Side-chain edits in a minibinder designed against a Breznakia RimJ/RimL family N-acetyltransferase

The target was a RimJ/RimL family protein N-acetyltransferase from Breznakia, possibly a single domain of it.

Target sequence: MESERLLLRPFSLDDAEALYQLAKDEEVGINAGWEKHTSVEMSKEVIENIFMKSEQYAIILKEDSKIIGAVGLVPDPKRENPDVKMLGYWIGKAYWRNGYATEASNIVLEDAFENKGYERISVYHYAYNEGSKAVIEKLGFVYEGYQHQSSKRYDGVVLDDVLYSMSKEDYQKRKEAERK

Starting binder, 70 residues: VDPEDLIRIARLLGPEFGDLFREYVEEHREEFESGDPDRIERAIERFMRKNGSGFFAALLHQAMLQKVRE

Backbone model:
């Protein structure tokens, strides 16, 4: 799966050092709701136990073949219907503000709707997170609601969530509009 | 499944979350040591419903359930 600048591939155990270098920065994890990685061994455990066993992809920058983040799907934890998948992503701090999150997410959405036959993808952002809001809106997700005090982050901070989703029909309408 | 493997997975969200899950496992030892995958999964679901929110917590929950059924 690829775009102009990016390649998505599954994680492997050989990615542990590269993942650690990205994930050890607290600013990356705090906005995505996970605590920074503290060792290469921790990153290896995340790859082995979570990423390799789920719909998660390493985001590879074609220019230098480096991992710059992760993107993927999980059954939506905010719905009882497990057929709705939730989109999640994060980008290493050095690579922010280059449109990589939007570009990587589009690759996943295309695969989900065109190849995997999913009918709806959801996504959310913490209310304070203007960067994630911009990405979600640019992807064409449809606002669904604002949930007060709905997330408790790993550091105990209680956060409001802004909820969105995209149906296959919404996706197709966006694709039709883009062809013009 | 070894409850220590599940606790190790829980710690990947953060050490405080891992400590909370370890405490929960000790309080519900009968279920986690039952040898019954269905009982263990239901115990995990109860914990995650109360304590785990967001995308990465959902990934971690899925990983725990996979570990139970391996």
């Amino acid at each position: 799966m690829e775009s102009e600048r990016l390649l998505l591939r599954p994680f492997s155990l050989d990615d542990a050092e590269a993942l650690y270098q990205l994930a050890k920065d607290e600013e990356v994890g705090i906005n995505a709701g996970w605590e920074k990685h503290t060792s290469v061994e921790m990153s290896k455990e995340v790859i082995e136990n979570i990423f390799m066993k789920s719909e998660q992809y390493a985001i590879i920058l074609k220019e230098d073949s480096k991992i710059i983040g992760a993107v993927g799907l999980v059954p939506d934890p905010k719905r009882e219907n497990p057929d709705v998948k939730m989109l999640g992503y994060w980008i290493g701090k050095a690579y922010w503000r280059n449109g990589y999150a939007t570009e990587a997410s589009n690759i996943v959405l295309e695969d989900a709707f065109e190849n995997k036959g999913y009918e709806r993808i959801s996504v959310y952002h913490y209310a304070y997170n203007e960067g994630s809001k911009a990405v979600i809106e640019k992807l064409g997700f449809v606002y669904e609601g604002y949930q007060h005090q709905s997330s408790k982050r790993y550091d105990g901070v209680v956060l409001d969530d802004v909820l969105y989703s995209m149906s296959k029909e919404d996706y197709q309408k966006r694709k039709e509009a883009e062809r013009k | 499944v070894d409850p220590e493997d599940l606790i190790r997975i829980a710690r990947l969200l953060g050490p405080e979350f891992g400590d909370l899950f370890r405490e929960y496992v000790e309080e519900h030892r009968e279920e986690f040591e039952s040898g019954d995958p269905d009982r263990i999964e239901r115990a995990i679901e109860r914990f995650m419903r109360k304590n785990g929110s967001g995308f990465f917590a959902a990934l971690l929950h899925q990983a725990m359930l996979q570990k139970v059924r391996e």

The target site comprised a helical surface including Glu45, Val46 and Ile50, a strand surface including Gln56, Val74 and Met86, and loops carrying Trp34, Glu35 and Tyr154. The binder met it mainly through helices 1 and 4. All structures and outcomes were computed by structure prediction, with nothing measured in the laboratory. Each trial edited the current lead, initially the starting binder, and was compared with it.

In trial 1, Leu13 to Tyr and Glu16 to His together appeared binding-neutral in the prediction. On helix 1, Tyr13 turned a glancing contact into packing against target Trp34 and Tyr154, with hydrogen bonds to the backbone of target Gly33 and Tyr154. His16, like the glutamate, only grazed target Tyr154. The added contacts brought no evident gain, and neither edit was kept.

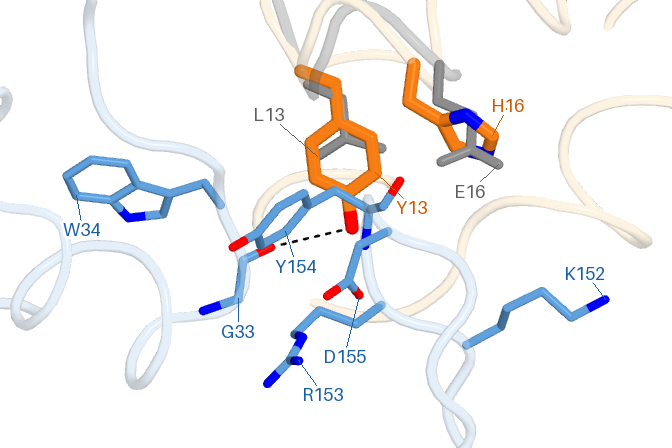
Leu13 to Tyr and Glu16 to His near target Gly33, Trp34 and Tyr154, with old side chains gray, new ones orange and target residues blue. Dashes in these pictures mark polar contacts in a single prediction; only those that persist from model to model count as bonds in the text.

In trial 2, upon Ser53 to Val and Leu59 to Phe, the complex was predicted to form far less readily. Binder loop residue Ser53 had hydrogen-bonded to the backbone of target Lys152, while Leu59 on helix 4 had rested on target Ile50, Gln56 and Val74. The variant could not be placed reliably, so hydroxyl loss and crowding remained only possible explanations.

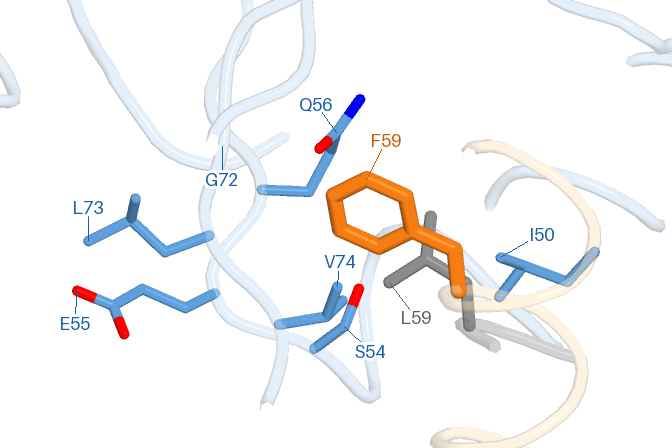
Leu59 to Phe near target Ile50, Gln56 and Val74.

In trial 3, predicted affinity for the Leu59 to Gln and Gln62 to Ile variant stayed about the same. Gln59 still packed on target Ile50 and Val74 and hydrogen-bonded to target Ser54 and Gln56, while Ile62 remained peripheral. Binder Phe55 lost its packing on target Gln56 and its backbone hydrogen bond to target Tyr124. The current lead was unchanged.

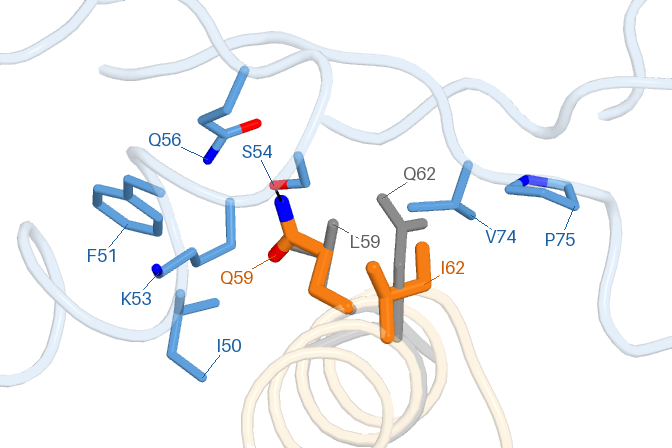
Leu59 to Gln and Gln62 to Ile near target Ile50, Ser54, Gln56 and Pro75.

In trial 4, once Leu12 to Ala and Ala58 to Gly were made, the modelled interaction was undermined. Leu12 on helix 1 had covered target Glu45, Val46 and Ile50, and Ala58 on helix 4 had met target Val74 and Pro77. The smaller replacements scarcely reached either surface, suggesting a cost in lost packing.

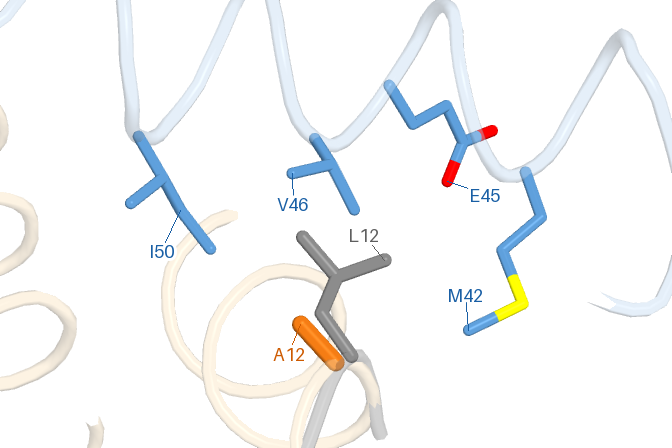
Leu12 to Ala near target Glu45, Val46 and Ile50.

In trial 5, comparison with the Phe55 to Arg and Ala58 to Gln variant left the current lead as by far the better predicted binder. Phe55 on helix 4 had lain across target Gln56, Gly72 to Val74, and Met86 to Gly88. Arg55 covered only part of this patch, although it reached target Tyr124, and Gln58 kept the alanine's partners. A charge on this largely nonpolar surface was a plausible cause.

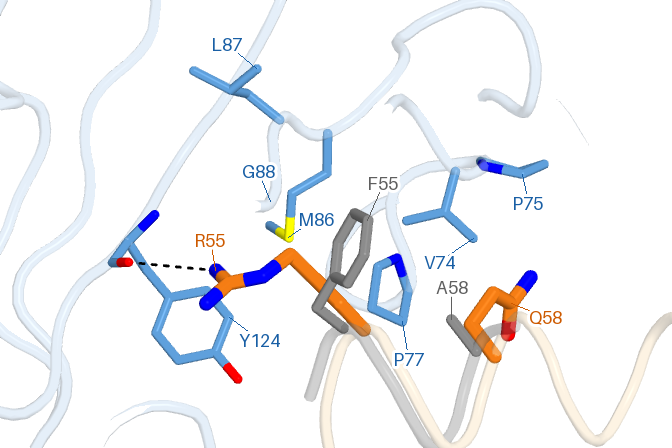
Phe55 to Arg and Ala58 to Gln near target Val74, Pro77, Met86 and Tyr124.

In trial 6, Gln62 to Ile, taken on its own, appeared to favor predicted binding. The helix 4 glutamine had only brushed the target, whereas isoleucine packed on target Pro75, a suitable partner for a branched hydrocarbon. This variant became the current lead. In hindsight, Leu59 to Gln had probably offset the benefit in trial 3.

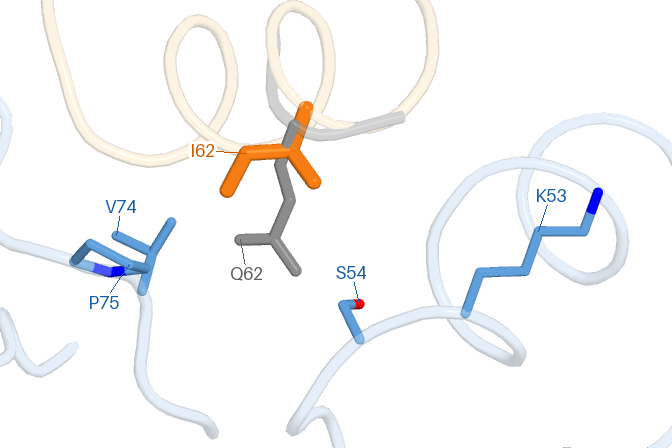
Gln62 to Ile near target Lys53, Val74 and Pro75.

In trial 7, upon Leu12 to Met and Asn51 to Arg, the modelled complex formed far less readily. Met12 retained the leucine's partners. On helix 3, however, Arg51 put a positive charge near target Lys152, which asparagine had hardly touched, and binder Ser53 lost its hydrogen bond there. Repulsion was the likelier explanation, though the edits were not separated.

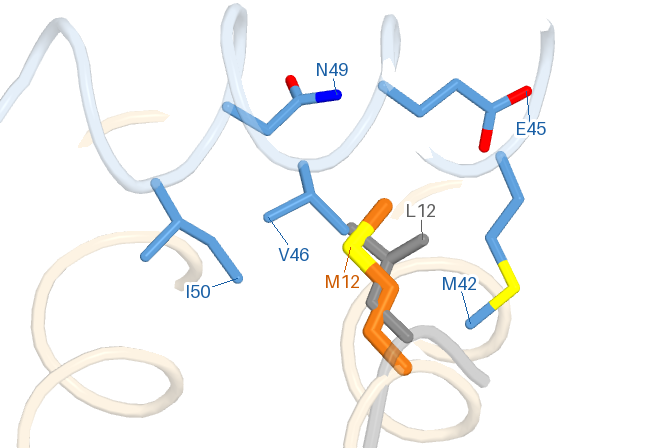
Leu12 to Met near target Glu45, Val46 and Ile50.

In trial 8, predicted affinity for the Arg8 to Leu and Glu16 to Asp variant went down. Arg8 on helix 1 had lain against target Glu45, whereas leucine found no stable partner. Asp16 remained marginal beside target Tyr154. Removing a long, positive side chain from beside an acidic residue may have explained the decline.

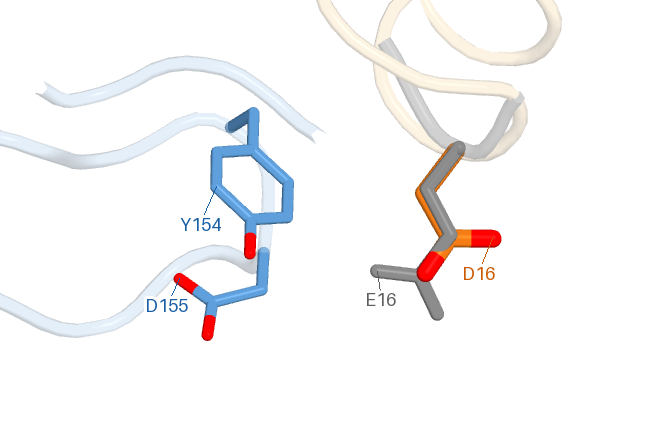
Glu16 to Asp near target Tyr154 and Asp155.

In trial 9, once Glu16 to Ile and Phe55 to Thr were made, the predicted interaction was weakened. Ile16 on helix 2 gained packing against target Tyr154, but Thr55 retained only Val74 and Met86 of the target's strand patch. Threonine was presumably too small to replace the ring.

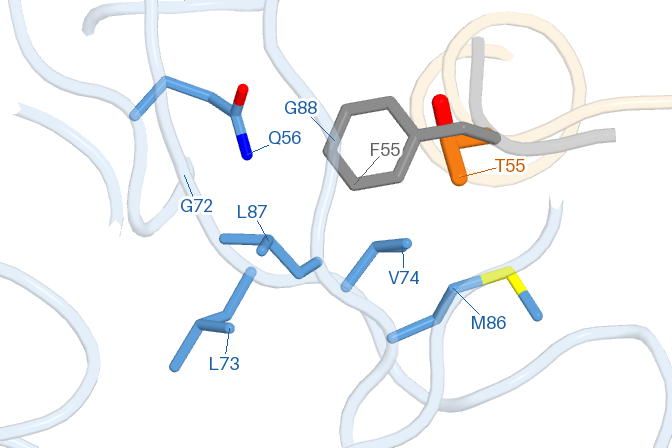
Phe55 to Thr near target Leu73, Val74 and Met86.

In trial 10, the Phe56 to Lys and Lys67 to Tyr variant fell short of the current lead as a predicted binder. Phe56 on helix 4 had packed among target Trp34, Val46, Ile50 and Phe51. Lys56 kept only Trp34 and hydrogen-bonded to the backbone of target Gly33. Tyr67 removed a positive charge near target Lys53 but made no lasting contact. The lost hydrophobic packing probably outweighed any relief from repulsion.

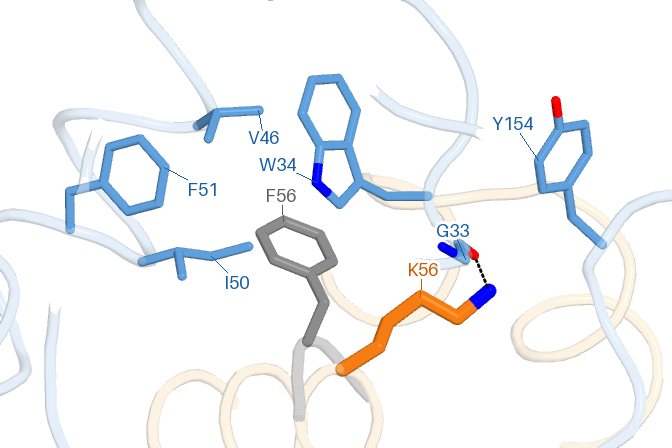
Phe56 to Lys near target Gly33, Trp34, Ile50 and Phe51.

In trial 11, Leu12 to Asn and Ala58 to Thr together appeared to disfavor binding in the model. Both kept their predecessors' packing partners, and Asn12 added a hydrogen bond to target Asn49. The contacts did not explain the result, although both edits put polar groups against hydrophobic residues.

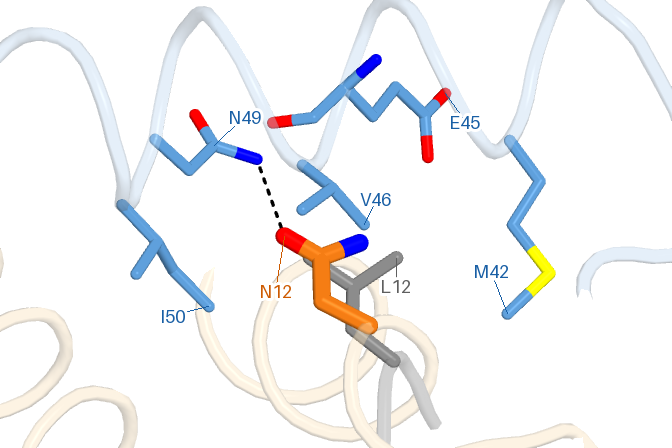
Leu12 to Asn near target Val46, Asn49 and Ile50.

In trial 12, upon Leu13 to Met and Glu16 to Arg, the complex was predicted to form about as readily. Met13 kept a backbone hydrogen bond with target Glu35 but lost the packing on target Trp34 and Tyr154 that leucine made in the current lead. Arg16 gained packing and a hydrogen bond to the backbone at target Asp155. Loss and gain may have cancelled, and neither edit was kept.

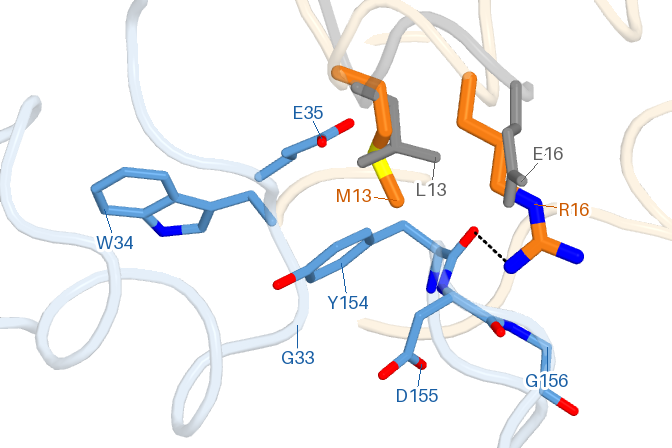
Leu13 to Met and Glu16 to Arg near target Trp34, Glu35, Tyr154 and Asp155.

In trial 13, predicted affinity for the Phe55 to His variant fell. Histidine stayed on the strand patch and hydrogen-bonded to target Gln56 and the backbone of target Met86 and Gly88, but no longer packed on target Gly72 or Leu87. This isolated edit suggested that broad nonpolar coverage mattered more here than hydrogen bonding.

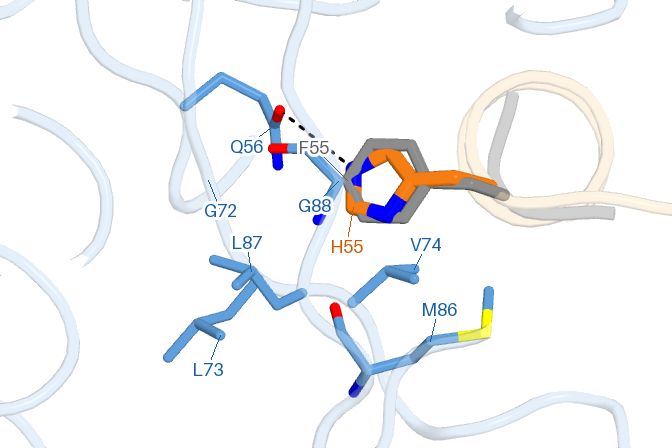
Phe55 to His near target Gln56, Val74, Met86 and Gly88.

In trial 14, once Phe55 to Ser and Leu59 to Ile were made, the computed interaction was severely undermined. No dependable binding arrangement emerged. Serine removed the ring from the strand patch, and isoleucine changed the branching of a side chain that had met target Ile50, Gln56 and Val74. Their separate effects were unknown.

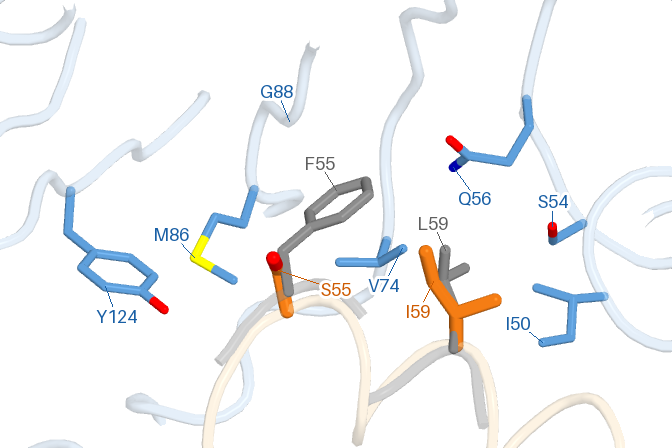
Phe55 to Ser and Leu59 to Ile near target Ile50, Gln56, Val74 and Met86.

In trial 15, the Phe55 to Val and Ala63 to Met variant trailed far behind the current lead in predicted binding. Its position on the target was unresolved. Valine was nonpolar but probably too short for the strand patch, while methionine added bulk where helix 4 passed target Asn49 and Ile50.

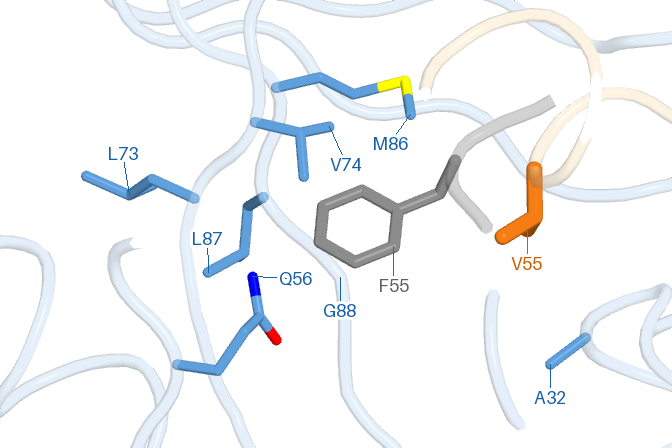
Phe55 to Val near target Leu73, Val74 and Met86.

In trial 16, Leu13 to Tyr and Pro15 to Ser together appeared to favor modelled binding. Tyr13 preserved the leucine's contacts and added a hydrogen bond to the backbone of target Tyr154. On helix 2, Pro15 had simply rested on target Glu35, whereas Ser15 hydrogen-bonded to it through both backbone and side chain, using donors that proline lacks. Tyr13 had brought no net gain alongside His16 in trial 1, so serine may have mattered, but it was never tested alone. Both edits entered the current lead.

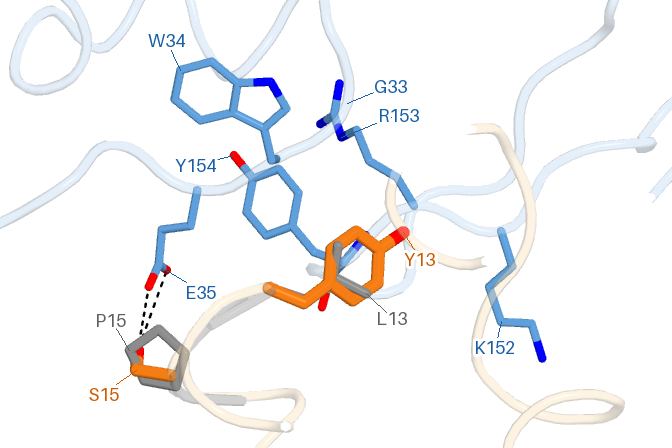
Leu13 to Tyr and Pro15 to Ser near target Trp34, Glu35 and Tyr154.

In trial 17, upon Ala63 to Gly and Gln66 to Ala, the predicted complex formed more readily. Gly63 remained marginal. Ala66 exchanged the glutamine's hydrogen bond to the backbone of target Lys53 for packing on that residue, which binder Ile62 now also met. The smaller side chains may have let helix 4 settle closer. Both edits were kept.

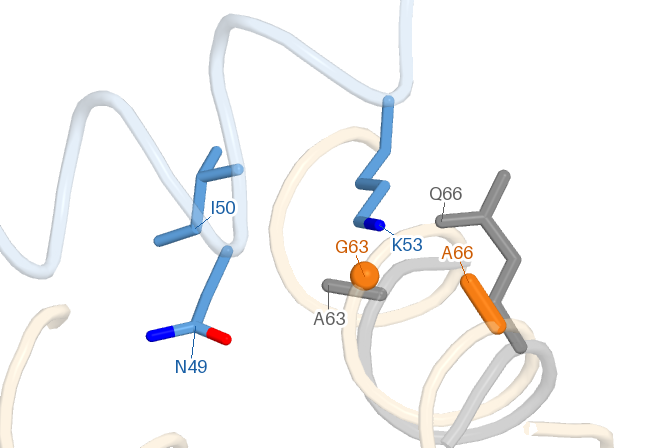
Ala63 to Gly and Gln66 to Ala near target Asn49, Ile50 and Lys53.

This last variant was the best overall, with a confidently modelled interface and far better predicted binding than the start. It carried Leu13 to Tyr, Pro15 to Ser, Gln62 to Ile, Ala63 to Gly and Gln66 to Ala.

Final binder: VDPEDLIRIARLYGSEFGDLFREYVEEHREEFESGDPDRIERAIERFMRKNGSGFFAALLHIGMLAKVRE

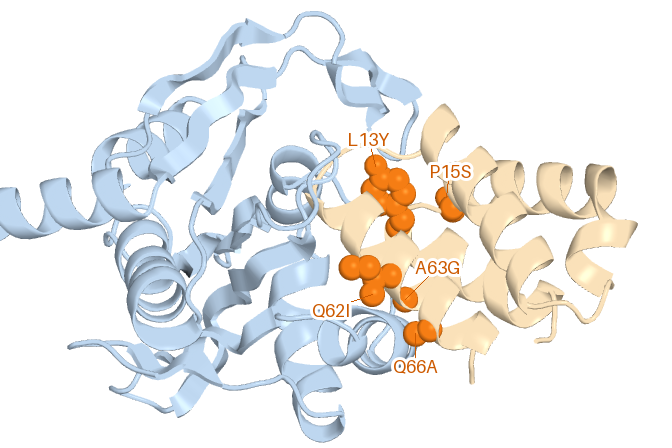
The final complex, with the target pale blue, the binder pale orange and side chains differing from the start as orange spheres.

The predictions favored a hydrophobic center on the binder: Phe55 across the target's strands, Phe56 among target Trp34, Ile50 and Phe51, leucines at positions 12 and 59 against target Ile50, and Ala58 against target Val74 and Pro77. Around it, they favored Arg8, which formed a salt bridge with target Glu45 in the final model, and hydrogen-bonding side chains toward the target's backbone and loops, namely Tyr13, Ser15 and Ser53. Near target Lys53, they favored nonpolar Ile62 with small residues at positions 63 and 66. Much of this evidence came from paired edits. On that basis, the changes to avoid were replacing either phenylalanine, shrinking Leu12 or Ala58, placing positive charge beside target Lys152, and trading central nonpolar packing for hydrogen bonds.